# Nanobody substitutions against a uracil-DNA glycosylase-like domain

Target, a uracil-DNA glycosylase-like domain-containing protein: MCHYQKGTKNEVAFVFSCPGAAEEAANKPAAGRTGNNLQQLLNILSKKYGEKIEWSREAITITNAWSHIEHRKLTGRTEATVREVLTEENLTRLEAELRPVEGLVITSGGMAALAVNALKSAGRIHNEVKVLHIRHLGLRALNQIKVDVRGEPILSVADQLAKDHSLSSPQAGRENTMKRLEVVAAEIGKELIIHEL

Starting nanobody (VHH): EVQLVESGGGLVQAGGSLRLSCVASGITISNSFMAWYRQPPGNERDWVATIEGSDTDYADSVKGRFTVSRDNAKNTLYLQMNSLEPEDTATYYCWDVFRNIWGQGTLVTVSS

Co-folded model of the target and the binder:
């Protein structure tokens, strides 16, 4: 399915906005650049918080606030509207997909947060399930993170290349993305510690 | 601490206008996914409008009459409400969707 993958474990779900062209081509959720960033995030979480939770892509549930494929070539848009996402039909679908999840629901971006909070406010997510909202895993949203987990500035690609002439521009970019994903992982890790998950 | 505080509610006659304000403190809302909701007396909270960046969306019942906007310099979200009807009577709430933070609400009463 382009919008949904039921995990082999019931501990964690990630909720994204909707499937696009990459998800259509791959016939799975969270493909393309978002999928690459998700995989990197899961690798960090596995190393740092893997004692009680299996963070493999297969173990987690992955779904979307909107189940239909949206991209410019197919539908002329990249997201559904708030009205569409909040329909009872769509919320019932998302509720059913999240029902097996027992620990943590993580939303990525505003549309996913809106949909999951609509369910939570209506008592349609188990009271014991914790909800955490994180930013989009796309570069535009990640690039807003200017400081790493130690409080140090994340240098621009240009500044990195000036300091280390052996780096390529893609290497410097990947290092910055990794630092930013470490900040996101720390946000998730904080929630895990607070709730003893 | 982080707060959203609504203001600008009051009594207005049908056909009138009000502008609601939602002032954020402890956070910057310039890049946030923000929403307006309303709760009519004796009813559940209903979605009114959203804004993310320059993208806006509205419930059918208010489209064309209400406008959501944001002033980044004042860290404030607005709801301009025109052509008010008695059915618009409600407590209006702003919501930072990403942070899941609600304001305490401001009452709008539209008399016939």
């Amino acid at each position: 399915m382009c919008h949904y993958q039921k995990g082999t474990k019931n501990e964690v779900a990630f909720v994204f906005s909707c499937p696009g062209a990459a998800e259509e081509a791959a016939n799975k959720p969270a493909a393309g650049r978002t999928g690459n960033n998700l995989q990197q995030l899961l690798n960090i979480l596995s190393k740092k918080y893997g004692e009680k939770i299996e963070w493999s892509r297969e173990a987690i549930t992955i779904t979307n606030a909107w189940s239909h494929i949206e991209h410019r070539k197919l539908t002329g848009r990249t997201e559904a509207t708030v009205r569409e996402v909040l329909t009872e039909e769509n919320l019932t679908r998302l509720e059913a997909e999240l029902r097996p999840v027992e620990g943590l629901v993580i939303t990525s971006g505003g549309m996913a947060a809106l949909a999951v909070n609509a369910l939570k406010s209506a008592g349609r997510i188990h009271n014991e399930v914790k909800v955490l909202h994180i930013r989009h895993l796309g570069l535009r949203a990640l690039n807003q993170i200017k400081v790493d987990v130690r409080g140090e500035p994340i240098l621009s690609v240009a500044d990195q290349l000036a300091k280390d002439h052996s780096l390529s521009s893609p290497q410097a970019g990947r290092e910055n993305t990794m630092k930013r994903l470490e900040v996101v992982a720390a946000e998730i890790g904080k929630e895990l510690i607070i709730h003893e998950l | 601490e982080v707060q959203l505080v609504e203001s600008g509610g009051g009594l207005v006659q049908a056909g009138g206008s009000l502008r609601l304000s939602c002032v954020a403190s402890g956070i910057t809302i310039s890049n946030s996914f923000m929403a307006w909701y309303r709760q009519p007396p004796g009813n559940e909270r209903d979605w009114v409008a959203t804004i993310e960046g320059s993208d806006t969306d509205y419930a059918d019942s208010v489209k064309g009459r209400f406008t959501v906007s944001r002033d980044n310099a004042k860290n404030t979200l607005y709801l301009q409400m025109n052509s008010l009807e008695p059915e618009d009577t409600a407590t209006y709430y702003c919501w930072d969707v990403f942070r899941n933070i609600w304001g305490q609400g401001t009452l709008v009463t539209v008399s016939s």

The site is largely helical, with hydrophobic V82, L86, A113 and L114 bordered by polar R83, N117 and S121 and a strand bearing H133. Numbering is sequential along each chain, not by an antibody scheme. Every structure and binding outcome here is computed rather than measured.

Initially, binder F33 (CDR1) meets target G110 and L114, framework W47 covers V82, R83 and L86, and framework D60 forms a salt bridge with R83. CDR2 reaches V82, while CDR3 lies along A113, L114, N117 and H133. Each step modifies the incumbent, the best design so far.

## Step 1: D57R

D57R moves predicted binding downward. Binder D57, in CDR2, hydrogen-bonds to the backbone of target V82, whereas the variant has no reliable pose. Arginine probably cannot replace the carboxylate as an acceptor. D57 stays.

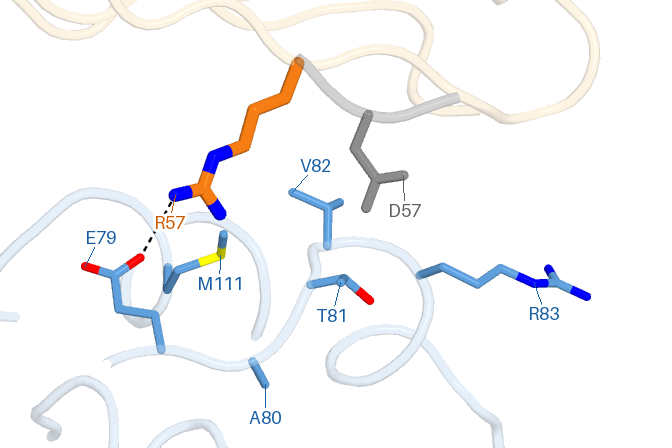
D57R near target T81, V82 and R83, with the old side chain gray, the new one orange and target residues blue. Only one of the repeated predictions is pictured each time, with dashes for its possible hydrogen bonds; a bond that most other predictions lack is treated as absent in the text.

## Step 2: W95L + N100T

The W95L + N100T variant is dropped, with far worse predicted binding. In CDR3, W95 lies against target L114 and N117, while N100 hydrogen-bonds to N117 and touches H133. The variant cannot be placed confidently. Leucine offers less surface than tryptophan, but either substitution could be responsible.

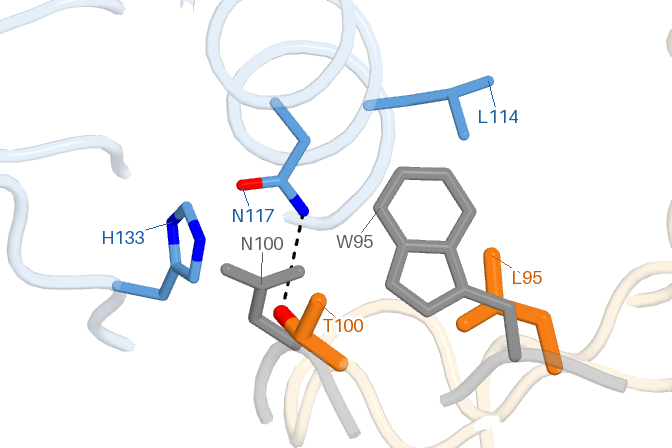
W95L + N100T near target L114, N117 and H133.

## Step 3: W95Y + V97W

Against the incumbent, W95Y + V97W sharply lowers predicted affinity and is discarded. Binder V97 sits against target A113 and L114, beside W95. No dependable pose emerges, so a smaller ring at 95 and crowding at 97 are both plausible causes.

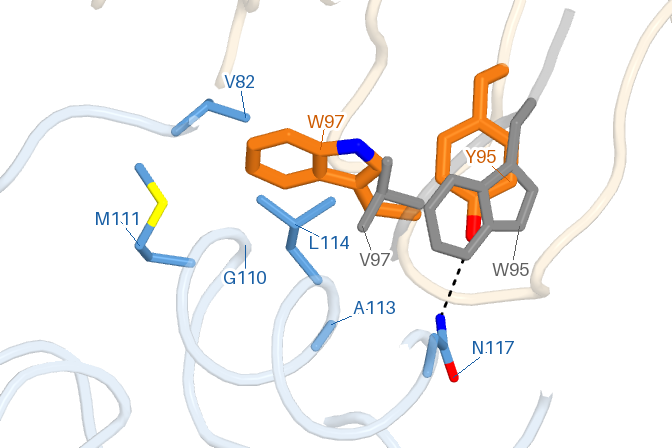
W95Y + V97W near target A113, L114 and N117.

## Step 4: D57H

The D57H variant shows reduced predicted binding, and D57 is retained. Its pose is uncertain. Like arginine, histidine removes the carboxylate that bonds to the target's V82 backbone, suggesting that an acid suits this position.

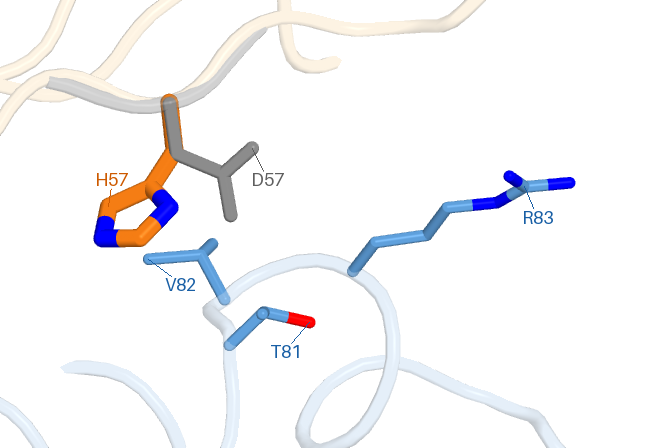
D57H, laid onto the earlier design's pose, near target T81, V82 and R83.

## Step 5: N100Q

N100Q is predicted to bind more weakly than the incumbent and is set aside. Glutamine keeps the amide but adds a methylene, which may spoil the hydrogen bond to target N117. The model is too uncertain to confirm this.

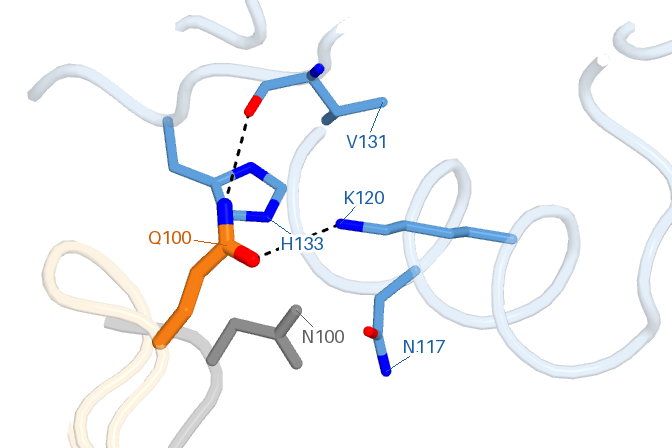
N100Q near target N117, K120 and H133.

## Step 6: I29V + D57E

I29V + D57E appears to boost predicted binding greatly and becomes the incumbent. Binder E57 keeps the hydrogen bond to the target's V82 backbone and also rests against T81 and V82. In CDR3, W95 gains contact with A118, while F98 gains A113 and a backbone hydrogen bond to N117.

The longer acid plausibly lets the nanobody seat better. Position 29, in CDR1, has no stable target contact before or after, but an indirect effect is possible, so credit belongs to the pair.

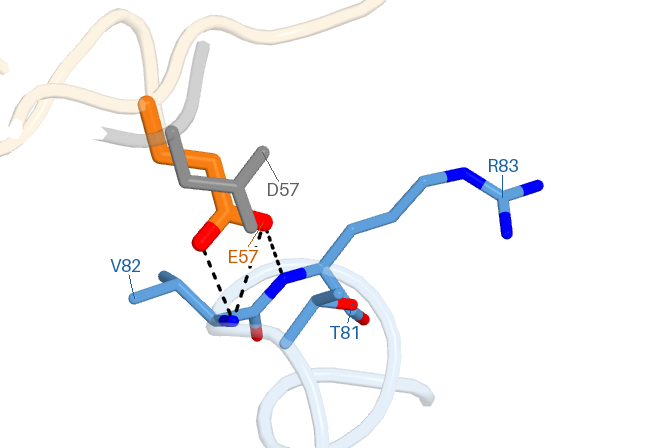
D57E near target T81, V82 and R83.

## Step 7: F33H + F98P

F33H + F98P sends predicted binding steeply downward and is not kept. Binder F33 covers target G110 and L114, and F98 meets G110, A113 and H133. The variant yields no trustworthy pose. Histidine makes the first ring more polar, while proline removes the second and constrains CDR3. Either could hurt.

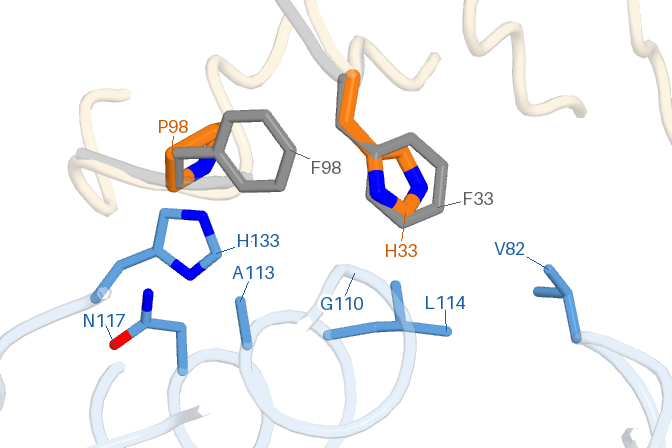
F33H + F98P, laid onto the earlier design's pose, near target G110, A113, L114 and H133.

## Step 8: W95D + N100T

The W95D + N100T variant is dropped, as it is expected to bind far worse. Binder D95 keeps none of tryptophan's contacts with target L114, N117 and A118. T100 hydrogen-bonds to N117, replacing the bond that N100 makes to S121 in the incumbent.

Elsewhere, framework W102 loses its hydrogen bond to S121, and F98 gains G109 but loses H133 and its bond to N117. A small acid likely suits the greasy L114 surface poorly, though threonine may share the blame.

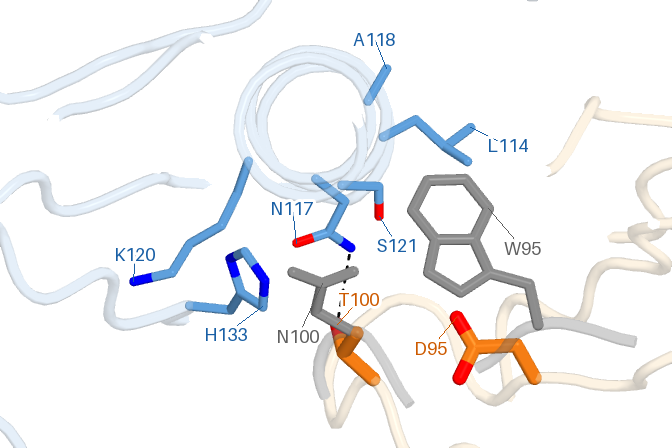
W95D + N100T near target L114, N117, A118 and S121.

## Step 9: E52R

E52R raises predicted affinity over the incumbent and takes its place. Binder E52, in CDR2, only grazes target G110, and R52 brushes E79, G110 and M111. F98 loses its backbone hydrogen bond to N117. These contacts hardly explain the gain, which may come from removing a negative charge near target E79.

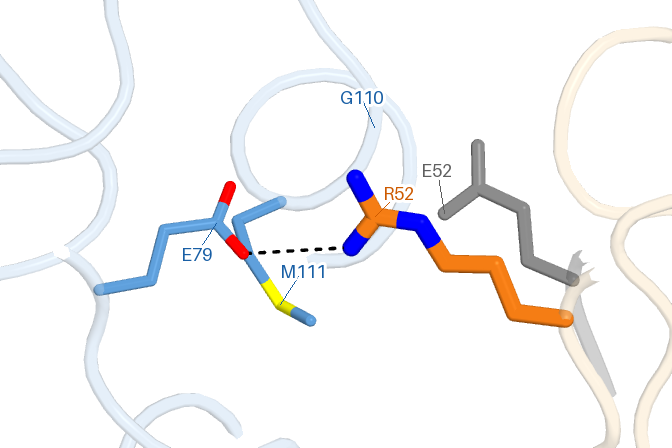
E52R near target E79, G110 and M111.

## Step 10: E57L + W95V

The E57L + W95V variant shows greatly reduced predicted binding and is rejected. Its placement is unresolved. Leucine's side chain cannot hydrogen-bond to the target's V82 backbone, and valine is probably too small to span L114, N117 and A118. Their effects cannot be separated.

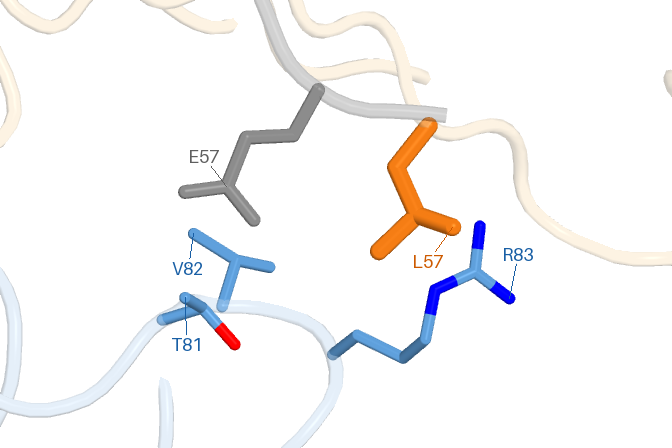
E57L near target T81, V82 and R83.

## Step 11: F33R + F98Y

F33R + F98Y is predicted to bind much more weakly, so the incumbent stands. No convincing pose is found. Arginine would bring charge to the nonpolar surface at target G110 and L114, whereas tyrosine only adds a hydroxyl to the ring near H133. Chemistry points to F33R, but this pair cannot prove it.

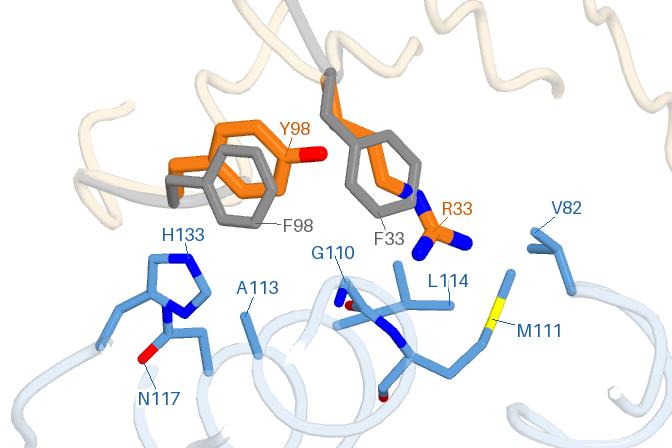
F33R + F98Y, laid onto the earlier design's pose, near target G110, A113, L114 and H133.

## Step 12: T50A + F98Y

T50A + F98Y appears neutral for predicted binding and is not carried forward. Binder A50, in CDR2, touches target V82 as threonine does, and F33 now reaches V82 too. Y98 retains G110, A113 and H133 and regains the backbone bond to N117. Unless the substitutions offset each other, both are tolerated, which further implicates F33R in step 11.

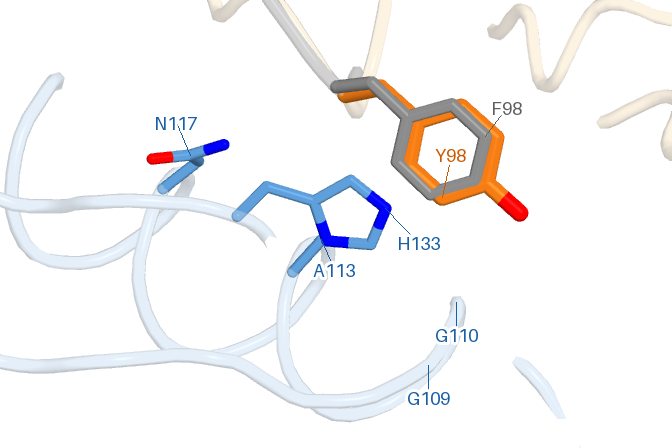
F98Y near target G110, A113, N117 and H133.

## Step 13: V97Y

V97Y drives predicted binding far downward, and valine stays. Binder V97 fits against target A113 and L114 while its backbone hydrogen-bonds to N117. With tyrosine the pose becomes unreliable, suggesting that a large ring has no room against this helix.

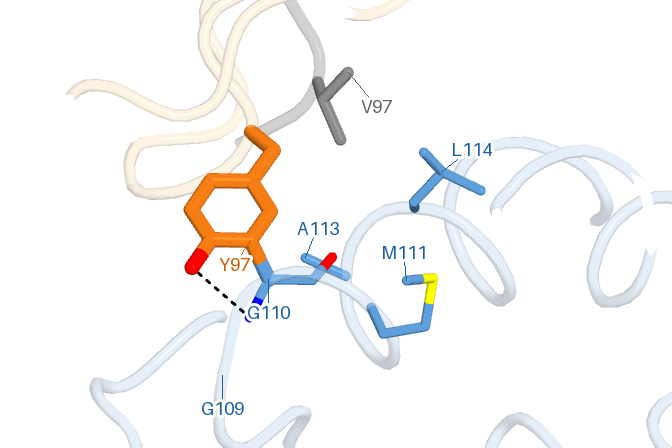
V97Y near target G110, A113 and L114.

## Step 14: F33W

The F33W variant is dropped, with worse predicted binding. Binder W33 keeps target G110 and L114 and adds M111, and F98 recovers its bond to N117, but V97 loses A113. The larger ring may nudge CDR3 out of its fit, so extra contacts need not mean a better design.

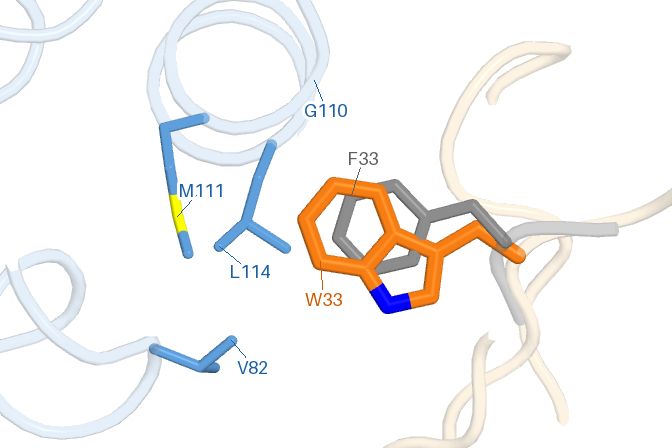
F33W near target G110, M111 and L114.

## Step 15: R52N

R52N leaves predicted affinity near the incumbent's level, and R52 remains. Asparagine gives up arginine's glancing contacts with target E79, G110 and M111 at no evident cost. Step 9's gain therefore seems to come from losing glutamate more than from adding arginine.

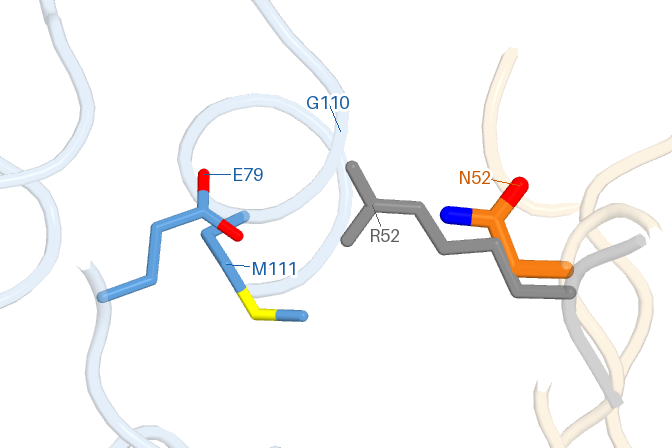
R52N near target E79, G110 and M111.

## Step 16: E57D + V97R

The E57D + V97R variant shows a large fall in predicted binding and is discarded. It cannot be positioned with confidence. Aspartate shortens the reach toward target T81 and V82, undoing part of step 6, while arginine brings bulk and charge to A113 and L114. Both may contribute.

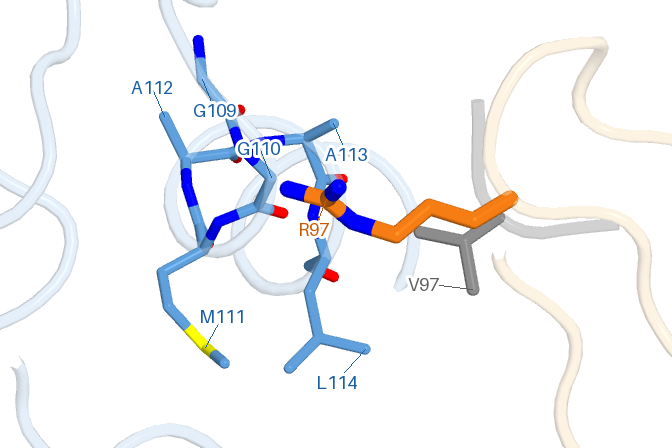
V97R, laid onto the earlier design's pose, near target G110, A113 and L114.

## Step 17: F33V

F33V is predicted to bind far more weakly than the incumbent, and phenylalanine stays. Binder V33 only skims target G110 and no longer reaches L114. Hydrophobicity alone seems insufficient: with tryptophan also worse, this position appears to need a ring of phenylalanine's size.

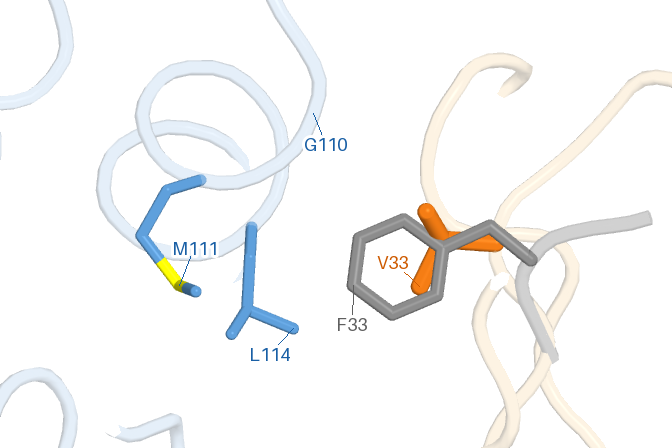
F33V near target G110, M111 and L114.

## Final design: I29V + E52R + D57E

The best design comes from step 9. It has a confidently modelled interface and far better predicted binding than the start.

Final sequence: EVQLVESGGGLVQAGGSLRLSCVASGITVSNSFMAWYRQPPGNERDWVATIRGSDTEYADSVKGRFTVSRDNAKNTLYLQMNSLEPEDTATYYCWDVFRNIWGQGTLVTVSS

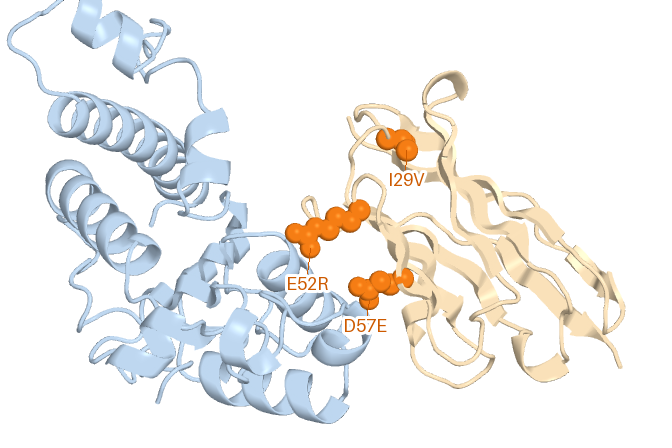
The final complex, with the target pale blue, the binder pale orange and side chains that differ from the start as orange spheres.

## What this target wants

The predictions favor a closely fitted hydrophobic core around target G110, A113 and L114: phenylalanine at binder position 33, tryptophan at 95, compact valine at 97 and an aromatic ring at 98, where tyrosine seems acceptable. The case for W95 is less direct, since it is only replaced alongside other residues.

Around target V82, they favor an acid at binder 57 to bond with the backbone, with glutamate in the best design. Position 50 seems to accept threonine or alanine, and 52 does better with arginine or asparagine than glutamate. At the other edge, N100 is preferred to glutamine and joins W102 in hydrogen-bonding to target S121. Framework W47, D60 and W102 all contribute contacts but are never varied.

The predictions argue against shrinking or enlarging F33, adding bulk at 97, replacing the acid at 57, and placing charge against the L114 surface.